# Side-chain replacements in a minibinder against a probable NarL family response regulator

The target is a bacterial protein, a probable NarL family two-component response regulator.

Target sequence: MNNNMEIENNYDLTDREIEVLKLIVAGQSNKAIGKKLFITHHTVKAHLTQIYKKLGVENRTSAAIKAKDDGIIPHQDSKQP

Starting minibinder sequence: NKKKKKKKKYKKAKKKYKKALKKALKSGDSDVLRLYSKNGDNFIDLAVTALEKVYTGNEGKITDDQLEALSLAERLAQ

Backbone model:
Amino acid sequence: MNNNMEIENNYDLTDREIEVLKLIVAGQSNKAIGKKLFITHHTVKAHLTQIYKKLGVENRTSAAIKAKDDGIIPHQDSKQP
Amino acid sequence: NKKKKKKKKYKKAKKKYKKALKKALKSGDSDVLRLYSKNGDNFIDLAVTALEKVYTGNEGKITDDQLEALSLAERLAQ
């Protein structure tokens, strides 16, 4: 199996999807995300649906865990000097 | 009834977002120009199709380009 291909193919997240995913990891509600990004919470749900599909998960908790585990979004512990 | 209210909300949002995208195109918004250069006159339809899918519960069928166009329209309509 060719090495590295799986991660890039499985994720292919847009810049906006990474923004949304960062806010999910930070524990923000769909309404709070919509306020920050100037979109409706319905559109936040649409972004989440695309994120779940690309990450191969079914809910926001799994998405947040996968984002941290796969290094898409840094862990808080990565802030050490 | 609920179906009539939802369809009316969809039509209002559709009109607002089409107007915002057209206005931004005329003013030279760089994100809108990029969508236009990529998609031609169909760029507004990308946003409209995404909006329809949101209102019909078909979010899983929205493409990245469609969702980008809708998100941009919502931001511009603020």
């Amino acid at each position: 199996m060719n090495n590295n291909m799986e991660i890039e193919n499985n994720y292919d997240l847009t810049d906006r999807e990474i923004e949304v995913l960062k806010l999910i990891v930070a524990g923000q509600s769909n309404k709070a995300i919509g306020k920050k990004l100037f979109i409706t919470h319905h559109t936040v749900k649409a972004h989440l649906t695309q994120i779940y599909k690309k990450l191969g998960v079914e809910n926001r908790t799994s998405a947040a865990i996968k984002a941290k585990d796969d290094g898409i979004i840094p862990h808080q512990d990565s802030k050490q000097p | 009834n609920k179906k009539k209210k939802k369809k009316k909300k969809y039509k209002k949002a559709k009109k607002k977002y089409k107007k915002a995208l057209k206005k931004a195109l005329k003013s030279g918004d760089s994100d809108v120009l990029r969508l236009y250069s990529k998609n031609g006159d169909n760029f507004i339809d990308l946003a409209v199709t995404a909006l329809e899918k949101v209102y019909t519960g078909n979010e899983g069928k929205i493409t990245d380009d469609q969702l980008e166009a809708l998100s941009l329209a919502e931001r511009l309509a603020q």

All structures and binding effects described here are computed predictions, and experiments might show something different.

## 1. Leu46Asp

Leu46Asp is predicted to be tolerated, and the starting design remains the running best. Binder Leu46, in helix 3, has no consistent contact with the target, which may explain why a charge here changes little. The mutant cannot be placed reliably on the target, so its contacts are unknown.

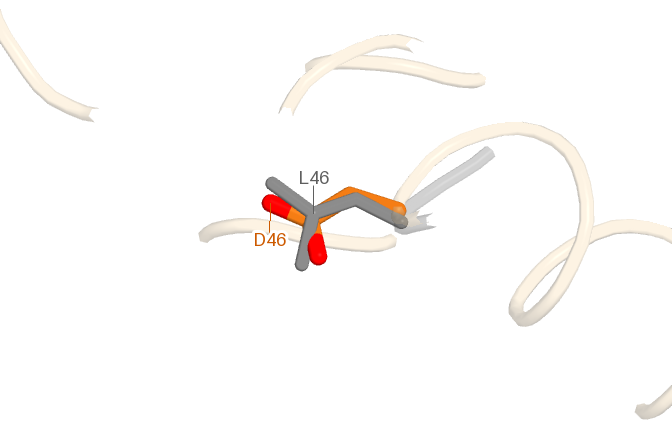
Leu46Asp, with the old side chain in gray and the new one in orange; target residues, blue in the close-ups, are here too distant to be drawn. These views use one predicted model apiece and draw its polar contacts as dashes; the text follows the consensus of the predictions, so the two can differ.

## 2. Leu70Phe

Leu70Phe is expected to hurt binding and is not kept. Binder Leu70, in helix 4, only grazes target Thr43, and the mutant has no dependable modelled position. A rigid aromatic ring may be too bulky here, although the contacts do not establish this.

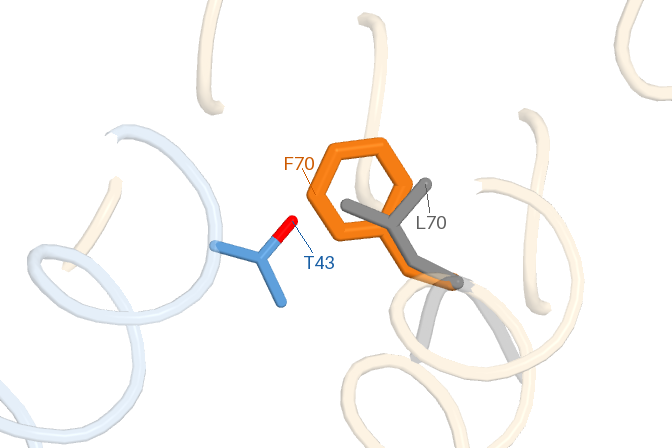
Leu70Phe, shown with target Thr43.

## 3. Arg75Lys

Arg75Lys leaves predicted affinity about the same, and the running best stands. Binder Arg75, in helix 4, rests against target Phe38 and lies near the like charge of target Arg16. The mutant's placement is uncertain, but lysine is also long and positive, so it plausibly offers a similar balance of packing and repulsion.

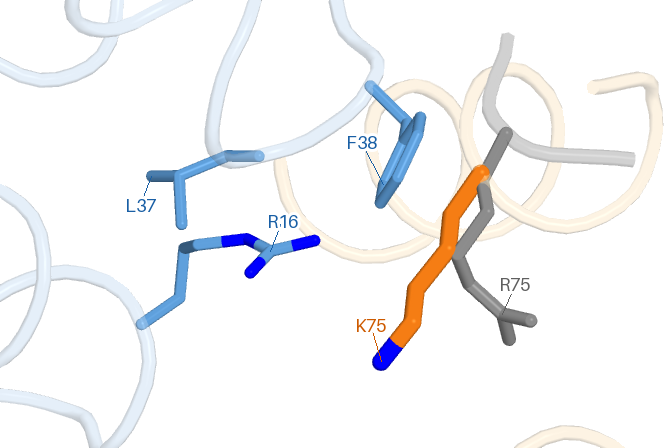
Arg75Lys, shown with target Arg16, Leu37 and Phe38.

## 4. Glu74Leu

With Glu74Leu, predicted affinity falls, so glutamate stays. Binder Glu74, in helix 4, lies against target Ile39, Thr40 and Thr43, and hydrogen-bonds to the threonine side chains and the Thr40 backbone. A leucine side chain cannot accept hydrogen bonds, a likely reason for the decline and for the lack of a well-defined complex.

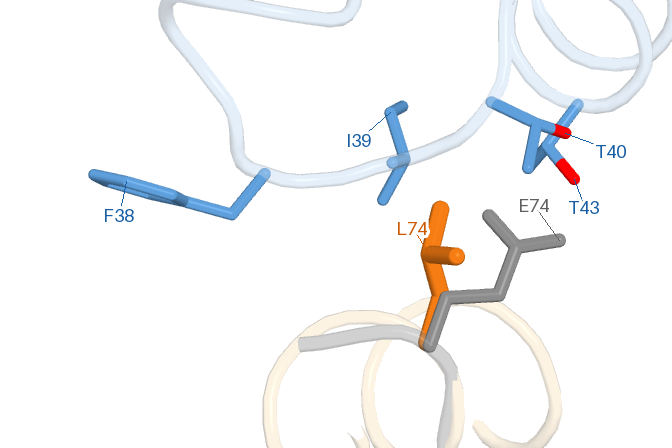
Glu74Leu overlaid on the earlier design's pose, with target Phe38, Ile39, Thr40 and Thr43.

## 5. Glu74Val

Glu74Val is predicted to be damaging and is discarded. Valine is short, branched and nonpolar, and this mutant also lacks a reliable placement. Together with the leucine result, this suggests that hydrophobic contact cannot substitute for hydrogen bonds to target Thr40 and Thr43.

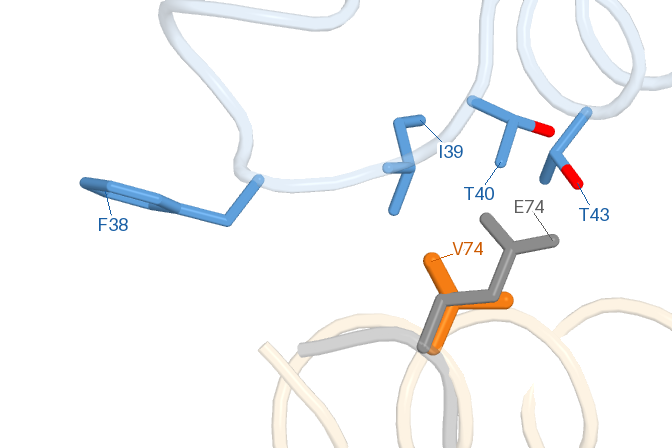
Glu74Val overlaid on the earlier design's pose, with target Phe38, Ile39, Thr40 and Thr43.

## 6. Leu67Phe

The predicted effect of Leu67Phe is negative, and leucine is retained. Binder Leu67, in helix 4, sits against target Ala46 and His47, whereas the mutant's contacts cannot be assigned with confidence. The larger, flat ring may fit poorly where the binder and target helices meet.

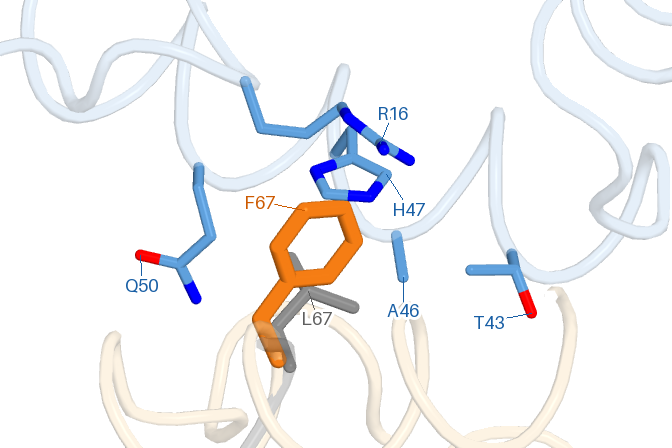
Leu67Phe overlaid on the earlier design's pose, with target Arg16, Thr43, Ala46, His47 and Gln50.

## 7. Asp64Asn

Predicted affinity decreases with Asp64Asn, which is not carried forward. Binder Asp64, in helix 4, touches target Thr14 and forms a salt bridge with target Lys54, while lying near the like charge of target Glu17. The mutant gives no trustworthy arrangement on the target. In this background, losing the salt bridge may cost more than a neutral amide gains by easing repulsion.

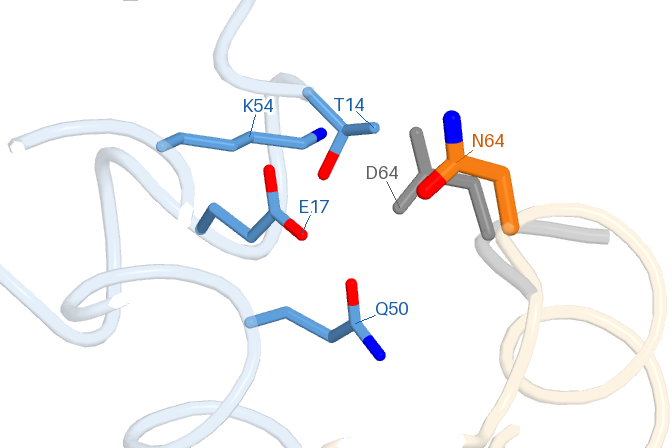
Asp64Asn overlaid on the earlier design's pose, with target Thr14, Glu17, Gln50 and Lys54.

## 8. Ser71Asp

With Ser71Asp, predicted affinity rises sharply, and this mutant becomes the running best. Binder Ser71, in helix 4, hydrogen-bonds to target His47. Aspartate keeps that bond and adds a salt bridge to target Arg16. The gain probably comes from giving this arginine, which also lies near the positive binder Arg75, an oppositely charged partner without sacrificing the existing interaction.

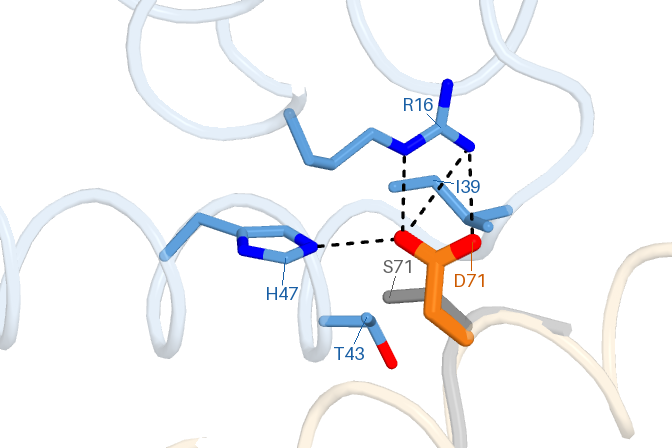
Ser71Asp, shown with target Arg16, Ile39, Thr43 and His47.

## 9. Arg75Glu

Arg75Glu, made on the design carrying Asp71, is expected to hurt and is not kept. Like arginine, glutamate lies against target Phe38, and it removes the positive charge near target Arg16, though it forms no salt bridge there. The contacts do not explain the decline. An apparent repulsion is therefore no guarantee that reversing the charge will help.

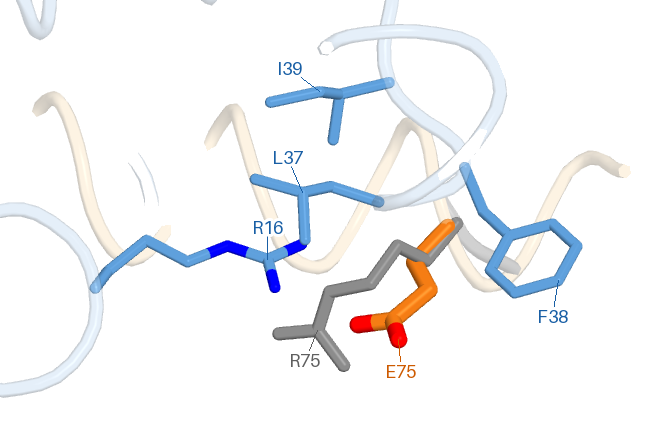
Arg75Glu, shown with target Arg16, Leu37, Phe38 and Ile39.

## 10. Gly60Glu

Gly60Glu is predicted to be tolerated, without displacing the running best. In that design, binder Gly60 lies in a loop and only brushes target Thr49 and Lys53. Glutamate makes similarly marginal contact with target Thr49 and Gln50, so its carboxylate appears to find no useful partner.

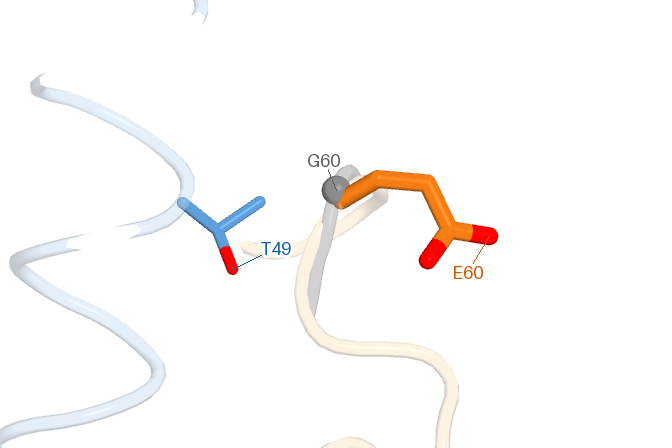
Gly60Glu, shown with target Thr49.

## 11. Glu74Tyr

Glu74Tyr is predicted to be severely damaging and is dropped. Glutamate's hydrogen bonds to target Thr40 and Thr43 persist in the running best, but the mutant has no well-defined binding position. Tyrosine's hydroxyl can form hydrogen bonds, yet at the end of a bulky ring it probably cannot stand in for a compact carboxylate.

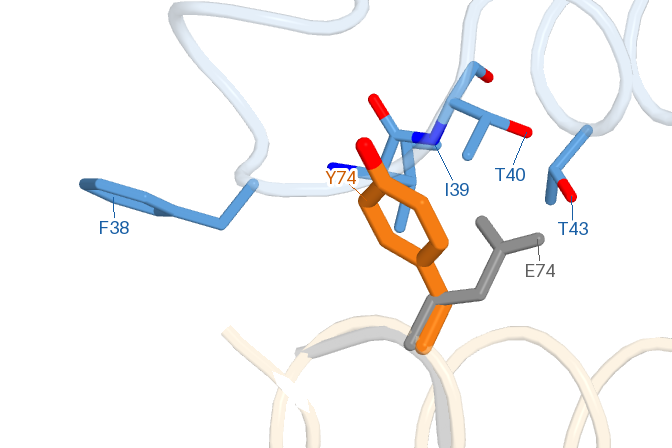
Glu74Tyr overlaid on the earlier design's pose, with target Phe38, Ile39, Thr40 and Thr43.

## 12. Asp64Asn

Asp64Asn, now made alongside binder Asp71, leaves predicted affinity essentially unchanged, and aspartate stays. The salt bridge to target Lys54 and the like-charge pairing with target Glu17 both disappear, leaving only faint contact with target Glu17, Gln50 and Lys54. The same replacement is unfavorable in the starting design, so the added salt bridge at binder position 71 may make the one at position 64 dispensable.

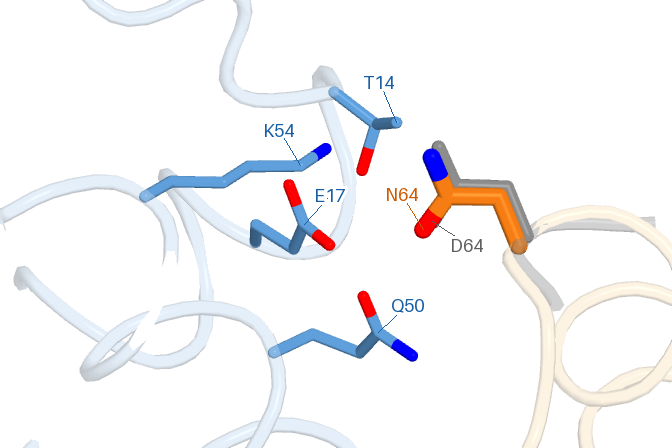
Asp64Asn, shown with target Thr14, Glu17, Gln50 and Lys54.

## 13. Glu74Asp

The predicted effect of Glu74Asp is neutral, so the running best keeps glutamate. The shorter acid no longer rests against target Thr43, but preserves packing with target Ile39 and Thr40 and the hydrogen bonds to Thr40, its backbone and Thr43. Elsewhere, binder Leu67, Leu70 and Asp71 gain packing against target Gln50, Thr43 and His47, respectively, while binder Glu59 loses contact with target Lys45. The carboxylate seems to matter more than the exact side-chain length.

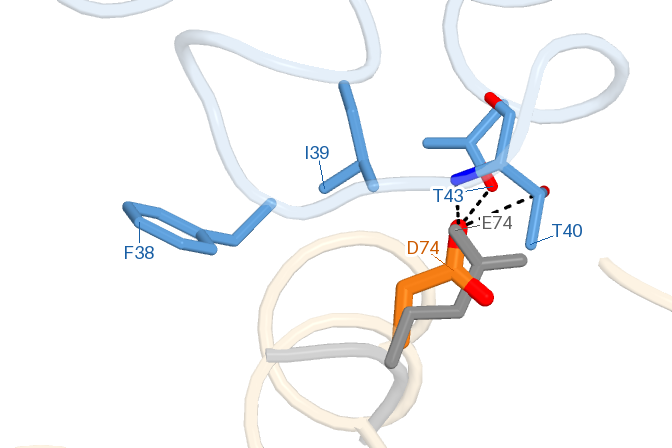
Glu74Asp, shown with target Phe38, Ile39, Thr40 and Thr43.

## 14. Glu59Gln

Glu59Gln is predicted to be tolerated but is not adopted. Binder Glu59, in a loop, lies against target Lys45 and Ala46, and glutamine keeps only the Ala46 contact. Neither the negative charge nor the contact with the lysine appears to contribute much.

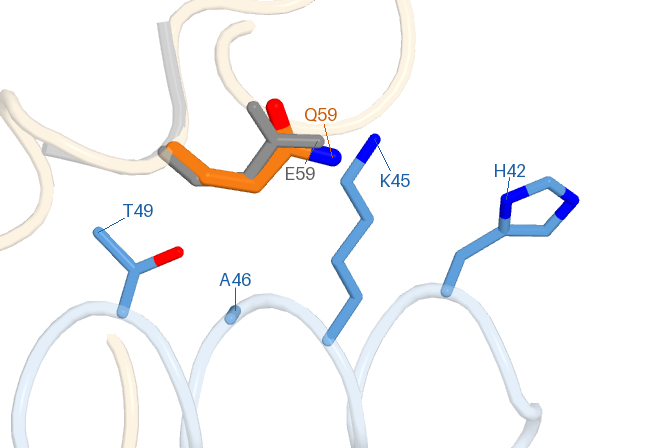
Glu59Gln, shown with target His42, Lys45, Ala46 and Thr49.

## 15. Glu74Gln

With Glu74Gln, predicted affinity falls steeply, and the running best stands. Glutamine nearly matches glutamate in size, but it is neutral and exchanges an accepting oxygen for a donating amide nitrogen. The mutant cannot be positioned with confidence. The comparison suggests that the hydroxyls of target Thr40 and Thr43 and the Thr40 backbone favor a charged acceptor, and that shape alone is insufficient.

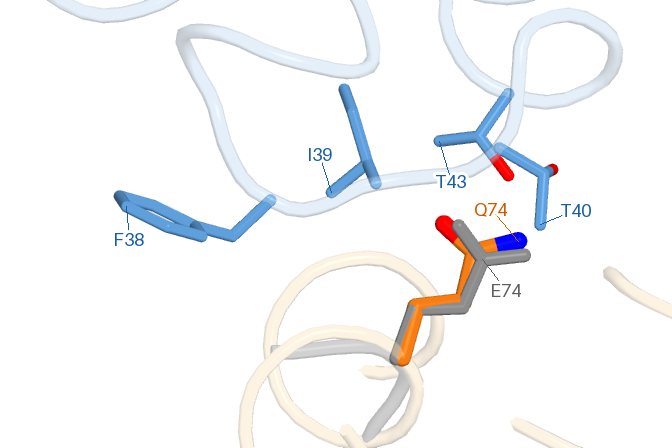
Glu74Gln overlaid on the earlier design's pose, with target Phe38, Ile39, Thr40 and Thr43.

## 16. Glu74Ser

The predicted effect of Glu74Ser is strongly negative, and it is not kept. Serine still touches target Ile39 and hydrogen-bonds to the target Thr40 backbone, but loses the packing and side-chain hydrogen bonds with Thr40 and Thr43. The contacts gained and lost elsewhere match those of the tolerated Glu74Asp, which points to the missing carboxylate and its bonds to the threonines as the likely cause.

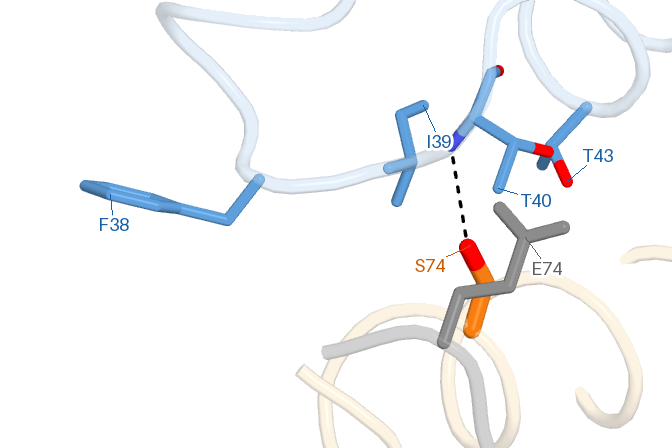
Glu74Ser, shown with target Phe38, Ile39, Thr40 and Thr43.

## 17. Lys53Tyr

Lys53Tyr in the binder is predicted to be advantageous, and this mutant becomes the running best. Neither lysine nor tyrosine at this helix 3 position makes a persistent contact with the target, so direct contacts do not account for the gain. An indirect effect on the binder's fold or overall charge is possible.

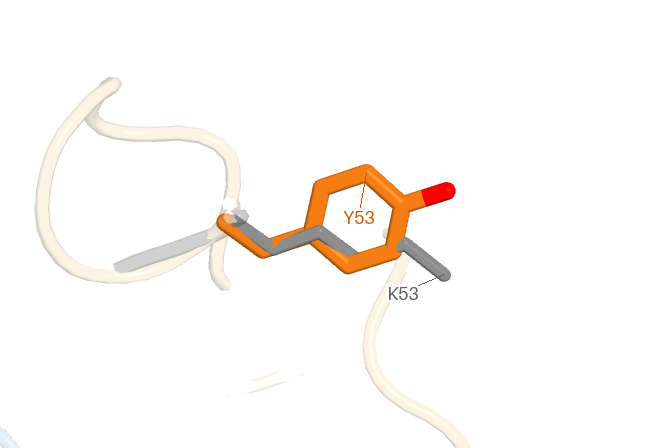
Binder Lys53Tyr, with no target residue near enough to be drawn.

## Final design and what the predictions favor

The overall best design is Ser71Asp + Lys53Tyr. Its predicted affinity is far higher than that of the starting design, and its interface is modelled with confidence.

Final sequence: NKKKKKKKKYKKAKKKYKKALKKALKSGDSDVLRLYSKNGDNFIDLAVTALEYVYTGNEGKITDDQLEALDLAERLAQ

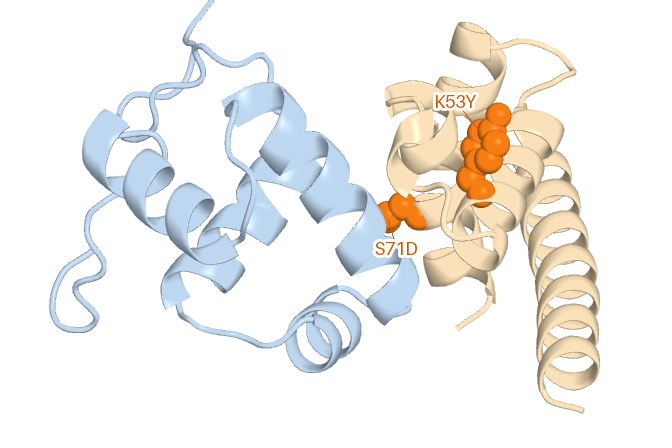
The whole final complex, with the target in pale blue, the binder in pale orange and the side chains from Ser71Asp + Lys53Tyr as orange spheres.

The predictions chiefly favor carboxylates on neighboring turns of binder helix 4. Aspartate at position 71 pairs with target Arg16 while hydrogen-bonding to target His47. Glutamate or aspartate at position 74 engages target Thr40 and Thr43. Every uncharged replacement tried there, whether aliphatic, aromatic or polar, is expected to hurt.

Around these acids, the predictions favor leucine over phenylalanine at binder positions 67 and 70, and arginine over glutamate at position 75, beside target Phe38; lysine is tolerated there in the starting design. Binder Asp64, paired with target Lys54, appears to matter mainly when Asp71 is absent. Tyrosine is preferred to lysine at binder position 53, for reasons that remain unclear.

The rest of the modelled interface is less explored. Binder Gly60 and Ile62 make backbone hydrogen bonds to target Lys53 and Gln50, while binder Val54 and Gln78 meet target His42 and Phe38, respectively. Binder loop positions 59 and 60 tolerate the replacements tried. The changes to avoid, according to the predictions, are losing the acid at binder position 71 or 74, introducing phenylalanine at 67 or 70, and reversing the charge at 75.